# Nanobody design against carboxymuconolactone decarboxylase

The target is carboxymuconolactone decarboxylase. The site comprises its N-terminal tail and a neighbouring helical surface, where hydrophobic side chains lie among charged ones. All structures and rankings here come from computation, and none has been measured.

Target sequence: MSLDMSTRTARAVALLKESPETLDGFLKLSQIFESTTLDPHSRETVVLTVAERNQCHLCVDMHEAKMAALGPAPDAERLAAVRLFTLRVLASAGAVSDEELAAFEAAGHTRRNALEVVLGIGAYTLSTFANRLTRAA

Starting nanobody: QVKLEESGGGLVQAGGSLRLSCAASGRTLGRLDMGWFRQTPGKERELVAAILAIYGTTHYADSVKGRFTISRDNAKSTVYLQMNSLKPEDTAVYYCAADDVVRDDDYWGPGTQVTVSS

At the start, framework and CDR residues of the nanobody gather around the target's tail, Met1 to Ser6. CDR2 also reaches target Val13, Phe26 and Met62, while binder Arg31 and Asp104 form salt bridges with target Asp24 and Lys17, respectively. Each design is made from, and compared with, the best so far, called the working design.

## The helical face and the tail

The first design carries G30E+I54L+D99H. Gly30 in CDR1 grazes target Leu27 and Gln31, Ile54 in CDR2 rests on target Val13 and Phe26, and Asp99 in CDR3 brushes the tail. It ranks better and becomes the working design. Binder Glu30 now lies against target Leu27, Lys28 and Gln31, while the other two positions keep their contacts. Giving position 30 a side chain plausibly helps, though its effect is not isolated.

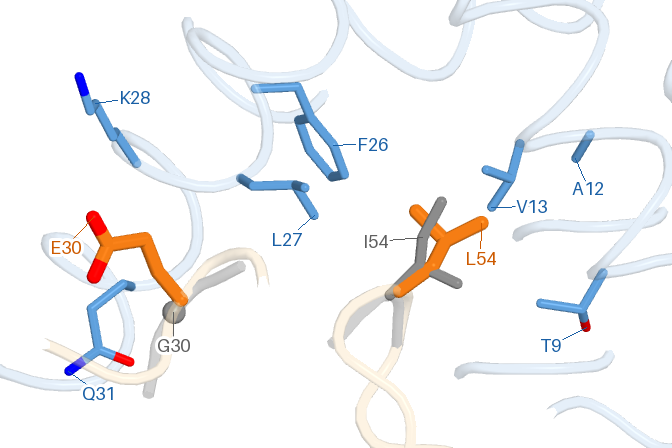
I54L and G30E, with old side chains gray, new ones orange, and target residues including Val13, Phe26 and Lys28 blue. Each close-up shows one of several predicted models, with close polar atoms joined by dashes; the discussion ignores those that don't recur across predictions.

L52Y+H59V changes two CDR2 residues along the tail: Leu52 contacts target Leu3 and Asp4, and His59 contacts target Asp4 to Ser6, hydrogen bonding to the Met5 backbone. Predicted affinity decreases. Both new side chains reach only target Ser6, and binder Phe37 loses the tail. Valine's inability to replace the hydrogen bond may contribute.

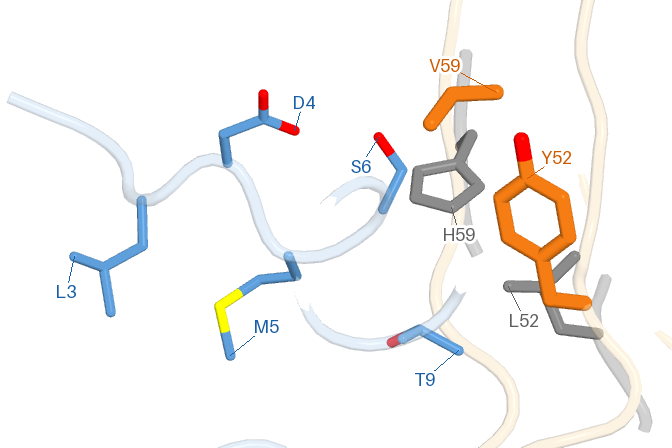
H59V and L52Y beside target Leu3, Asp4, Met5 and Ser6.

In E30Q+V101N, the residues replaced are Glu30, against target Leu27, Lys28 and Gln31, and CDR3's Val101, whose backbone hydrogen bonds to target Lys17. The design ranks far worse, and no reliable complex is predicted. Losing a negative charge near Lys28 or making position 101 polar could be responsible.

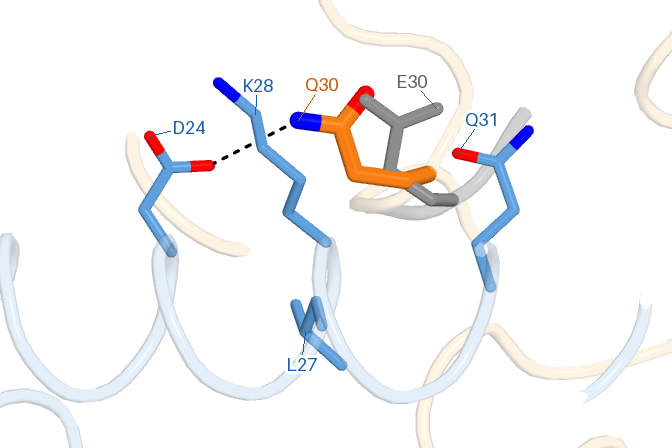
E30Q with target Asp24, Leu27, Lys28 and Gln31.

## CDR2 and the hydrophobic patch

L54R+V101P+Y107W alters Leu54 on target Val13 and Phe26, Val101 at target Lys17, and CDR3's Tyr107, which skims target Met1. Predicted affinity decreases sharply, with no dependable placement of the nanobody. Arginine brings charge to a hydrophobic patch and proline constrains the backbone, so either might disrupt the fit.

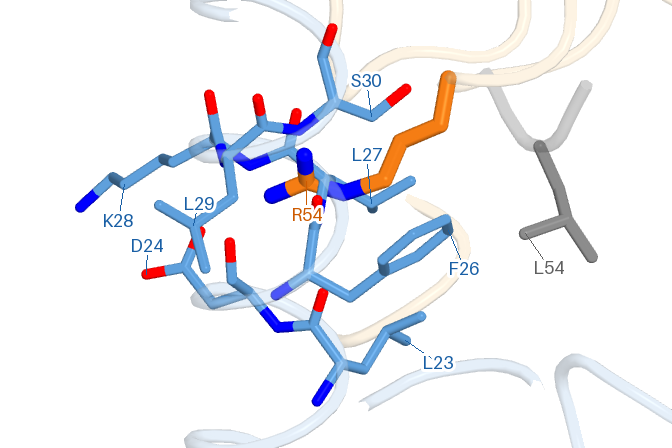
L54R laid onto the earlier design's pose, near target Leu23, Phe26 and Leu27.

L54R+Y55V+Y107E again replaces Leu54 and Tyr107, together with CDR2's Tyr55, which contacts target Met62 and His63 and hydrogen bonds to Asn131. This ranks far worse and yields no trustworthy structure. Arginine is again a suspect, as is the loss of the ring and hydroxyl at position 55.

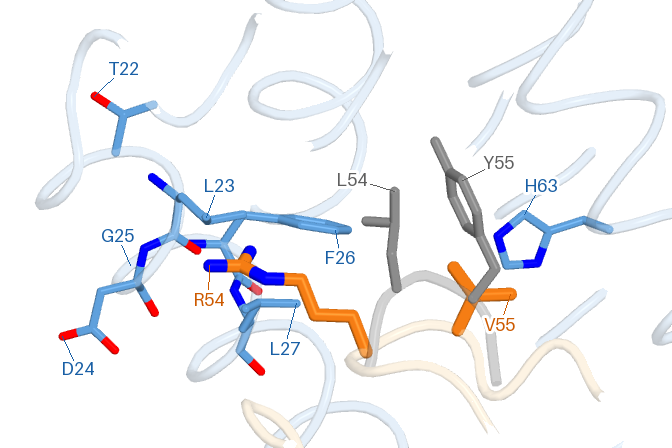
Y55V and L54R laid onto the earlier design's pose, near target Phe26, Leu27 and His63.

A50L+L54Y+V102I enlarges three side chains: CDR2's Ala50 on target Leu3, Leu54 on the hydrophobic patch, and CDR3's Val102 on target Leu23 and Asp24. A large decrease in predicted affinity follows, and the binding geometry is uncertain. Crowding at position 50 or 54 is possible, but there are no contacts to confirm it.

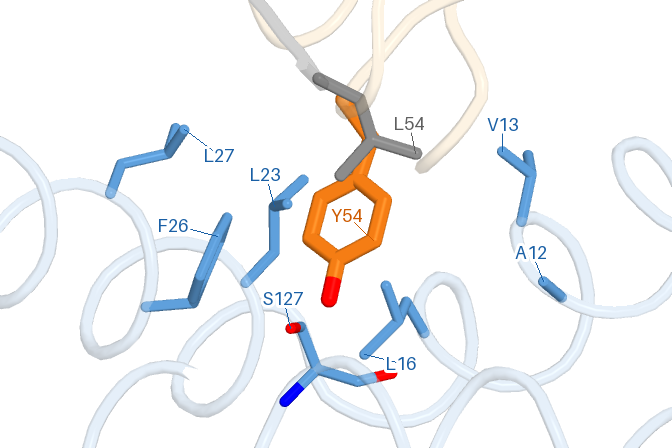
L54Y among target Ala12, Val13, Leu16, Leu23 and Phe26.

## The CDR1 salt bridge and the residues along the tail

R31Y+T57S+A98T replaces Arg31, the salt-bridge partner of target Asp24, along with Thr57, lightly touching target Thr9 and Met62, and Ala98, just reaching target Met1. It ranks worse. Binder Tyr31 hydrogen bonds to target Asp24 and meets Leu27, and Ser57 meets target Ala10, but the nanobody shifts and its Glu30 leaves target Lys28 and Gln31. The salt bridge may help hold CDR1 in place.

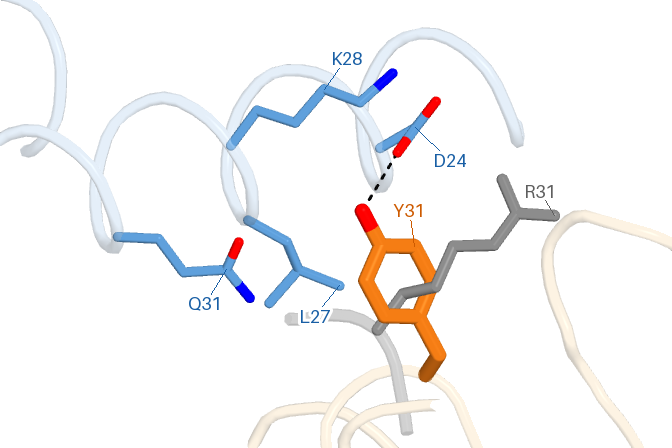
R31Y with target Asp24, Leu27, Lys28 and Gln31.

The next design, L52E+Y55F+Y107V, changes Leu52 on target Leu3 and Asp4, Tyr55 with its bond to target Asn131, and Tyr107 near target Met1. It ranks far worse, without a credible docked arrangement. Glutamate may be repelled by Asp4, and phenylalanine lacks the hydroxyl for bonding to Asn131.

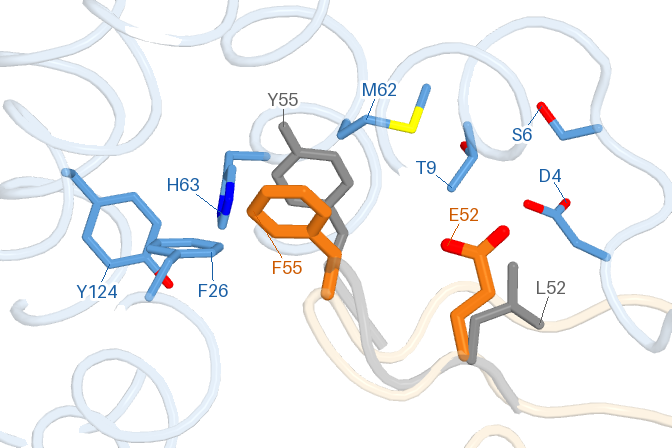
Y55F and L52E laid onto the earlier design's pose, near target Asp4, Met62 and His63.

L52A+H99R shortens the same Leu52 and replaces His99, in glancing contact with target Met1 and Leu3. Predicted affinity decreases. Binder Arg99 gains a hold on target Leu3, but Ala52 only grazes target Met5 and Thr9, and binder Asp33, Leu47 and Ala50 lose tail contacts. A looser fit around the tail is a likely cause.

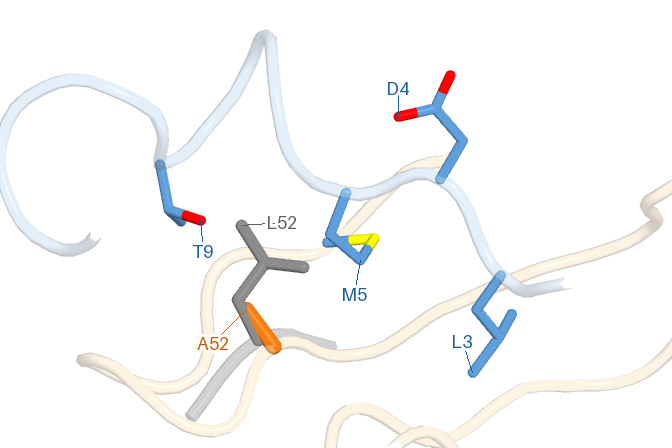
L52A beside target Leu3, Asp4, Met5 and Thr9.

H59N+V102I exchanges His59, bonded to the backbone of target Met5, and Val102, on target Leu23 and Asp24. Predicted affinity increases, and both substitutions enter the working design. Binder Asn59 hydrogen bonds to the backbone of target Leu3 and touches Met5, Ile102 keeps valine's partners, and Tyr55 gains target Phe26. The amide may suit the tail's exposed backbone, while isoleucine may fill its space more fully.

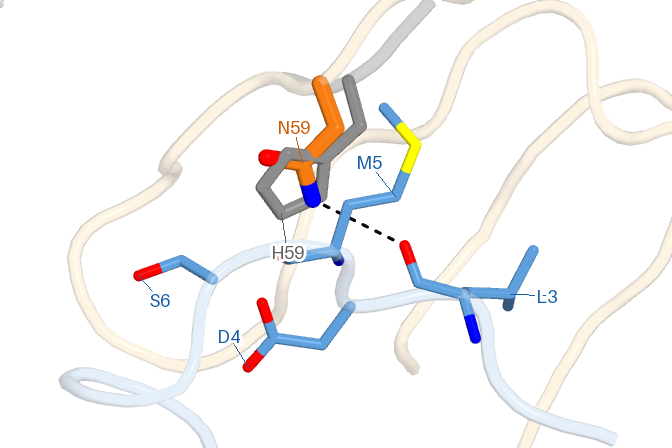
H59N beside target Leu3, Asp4, Met5 and Ser6.

G35R+L54I+D106G affects CDR1's Gly35, just within reach of target Leu3, Leu54 on the hydrophobic patch, and CDR3's Asp106 on target Met1. The result ranks worse. Binder Ile54 keeps the patch and adds target Leu27, but neither Arg35 nor Gly106 makes a lasting contact, and binder Phe37 loses target Met1 and Leu3. The cost seems to arise mainly at the tail.

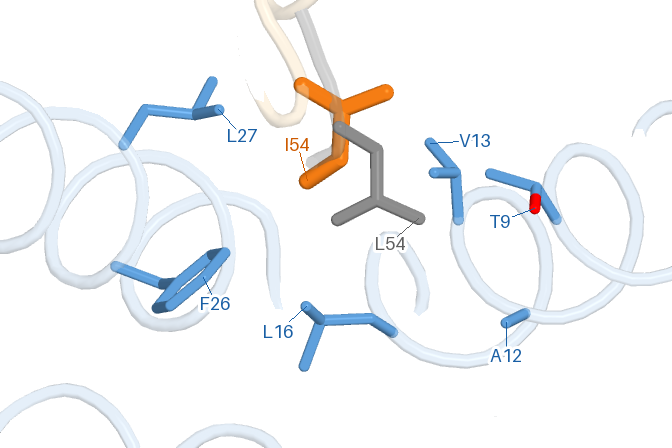
L54I among target Ala12, Val13, Phe26 and Leu27.

N59A+I102V+D106S trims Asn59, bonded to target Leu3, Ile102 on target Leu23 and Asp24, and Asp106 on target Met1. Predicted affinity decreases greatly. Binder Val102 retains the same partners, whereas Ala59 and Ser106 disengage, and Asp33 and Phe37 lose tail contacts too. This again suggests that anchoring the tail matters.

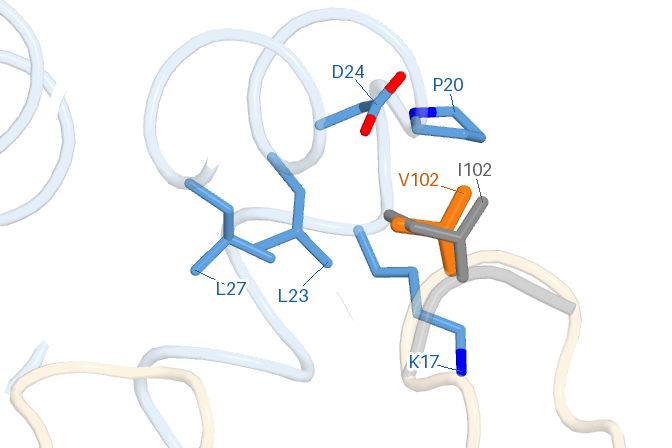
I102V with target Pro20, Leu23 and Asp24.

## The CDR2 tip

Y55H+Y107V replaces Tyr55, set among target Phe26, Met62, His63 and Tyr124 and bonded to Asn131, and Tyr107 at the edge of target Met1. The design ranks far worse. Binder His55 keeps the surrounding contacts and hydrogen bonds to target His63 and, through its backbone, Lys66, but no longer to Asn131. Binder Val107 has no stable partner. Tyrosine's longer reach to Asn131 may be worth more than the new bonds, although Y107V could share the blame.

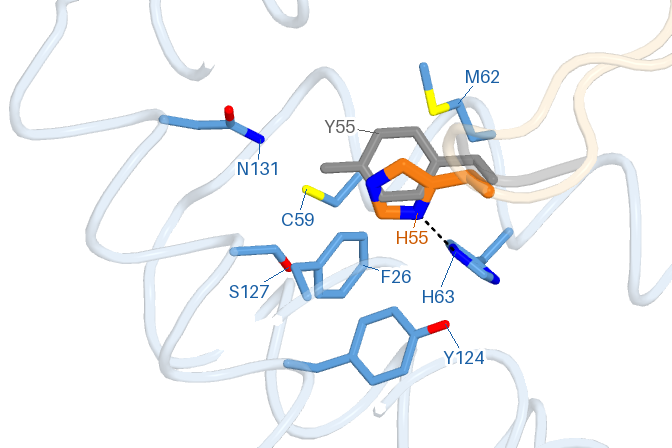
Y55H among target Phe26, Met62, His63, Tyr124 and Asn131.

A53G+Y55W changes that tyrosine and the nearby Ala53, which leans on target Leu27. Predicted affinity decreases steeply, leaving no well-defined complex. Tryptophan may be too bulky for tyrosine's niche, and glycine may loosen the loop.

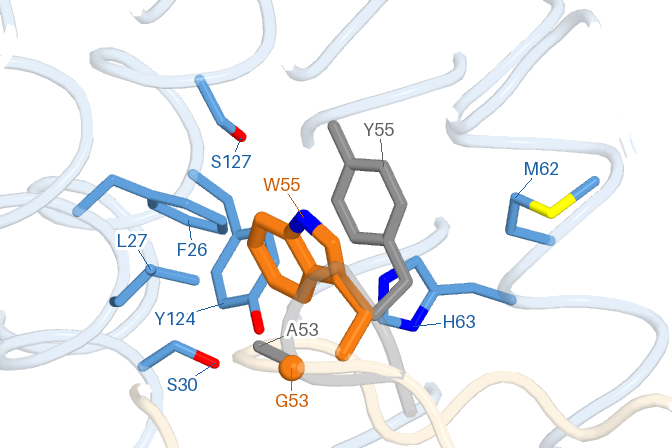
Y55W and A53G laid onto the earlier design's pose, near target Phe26, Leu27, Met62 and His63.

A50E+L54F+V101I involves Ala50 on target Leu3, Leu54 on target Val13 and Phe26, and Val101 at target Lys17. It ranks worse. Binder Phe54 spreads onto target Thr9, Ala12, Leu16 and Leu23, and Ile101 adds target Leu23 and Leu27. However, binder Glu50 finds no steady partner, and Leu47 and Leu52 lose tail contacts. Wider coverage of the helices apparently does not make up for the tail.

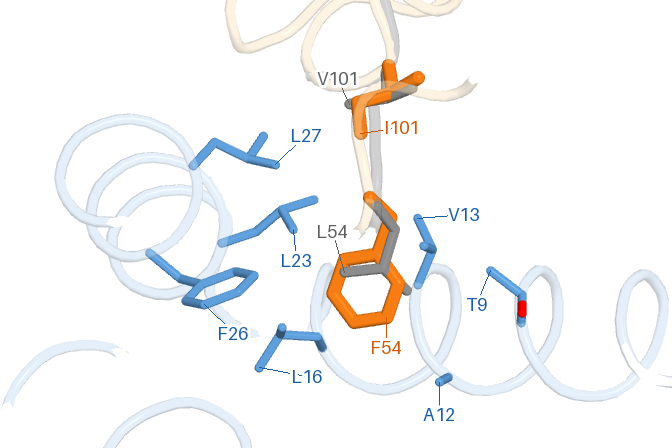
L54F and V101I with target Val13, Leu16, Leu23, Phe26 and Leu27.

## The helix around target Asp24

E30Q+I102N puts amides in place of Glu30, on target Leu27, Lys28 and Gln31, and Ile102, on target Leu23 and Asp24. The pair ranks far worse. Binder Gln30 loses target Leu27 but bonds to Gln31 through its backbone, and Asn102 bonds to the backbone of target Pro20 while still touching Leu23. These bonds probably fail to offset the lost charge, the lost hydrophobic contact, or both.

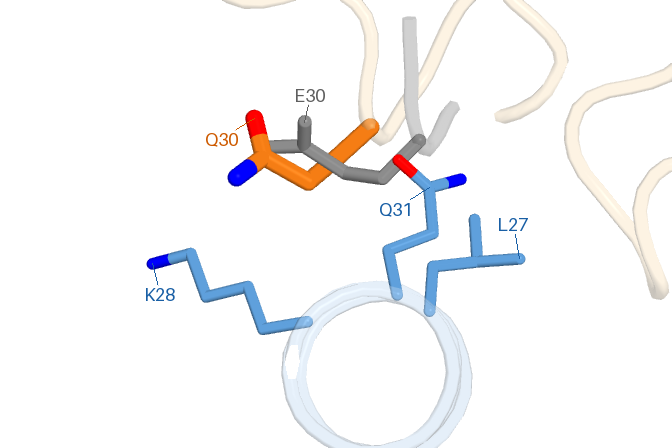
E30Q with target Leu27, Lys28 and Gln31.

E30Y+L52S replaces the same Glu30, along with Leu52 on target Leu3 and Asp4. Predicted affinity increases, making this the working design. Binder Tyr30 keeps glutamate's partners and adds contact and a hydrogen bond with target Asp24. Binder Ser52 meets target Met5, and Arg31 gains target Leu27 as Ala53 loses it. A ring lying along the helix with a polar tip plausibly explains the gain, but the serine may also contribute.

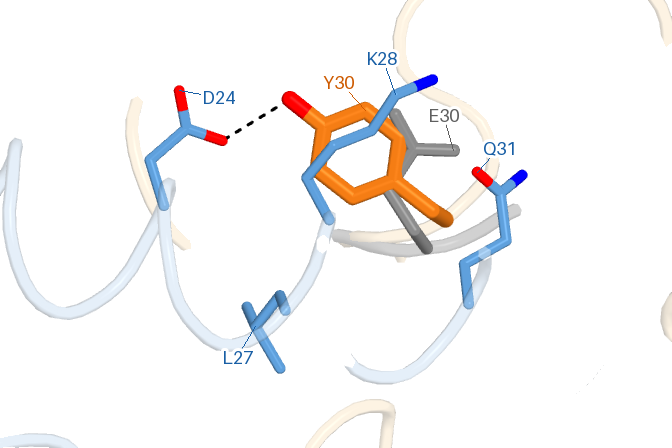
E30Y with target Asp24, Leu27, Lys28 and Gln31.

## The whole interface

The best design carries G30Y+L52S+I54L+H59N+D99H+V102I and ranks far better than the start, with a confidently predicted interface.

Final nanobody: QVKLEESGGGLVQAGGSLRLSCAASGRTLYRLDMGWFRQTPGKERELVAAISALYGTTNYADSVKGRFTISRDNAKSTVYLQMNSLKPEDTAVYYCAAHDVIRDDDYWGPGTQVTVSS

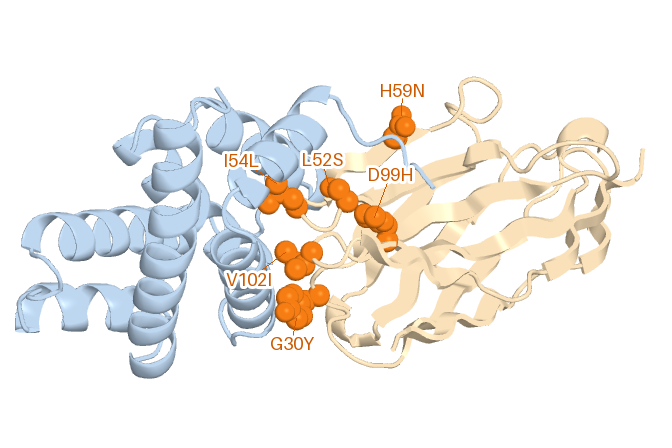
The final complex, with the target pale blue, the binder pale orange, and side chains that differ from the start as orange spheres.

The predictions favor a binder that holds the tail and the helices together. At the tail, they favor binder Phe37, Leu47, Ala50, Ala97, Asp106 and Trp108 around target Met1 and Leu3, with a backbone-bonding side chain such as asparagine at 59. Position 52 follows no simple size rule, since serine appears in an improved design and alanine in a poorer one.

On the helices, they favor tyrosine at 30 and arginine at 31 facing target Asp24, leucine at 54 on target Val13 and Phe26, tyrosine at 55 reaching target Asn131, and an aliphatic residue such as isoleucine at 102 on target Leu23. Binder Asp104 and the Val101 backbone hold target Lys17.

They disfavor arginine or aromatic rings at 54, replacing Tyr55, enlarging Ala50, shortening Asp106, and placing amides at 30, 101 or 102, though each of these is tested only alongside other substitutions. Above all, the predictions argue against loosening the hold on the target's tail in exchange for contacts elsewhere.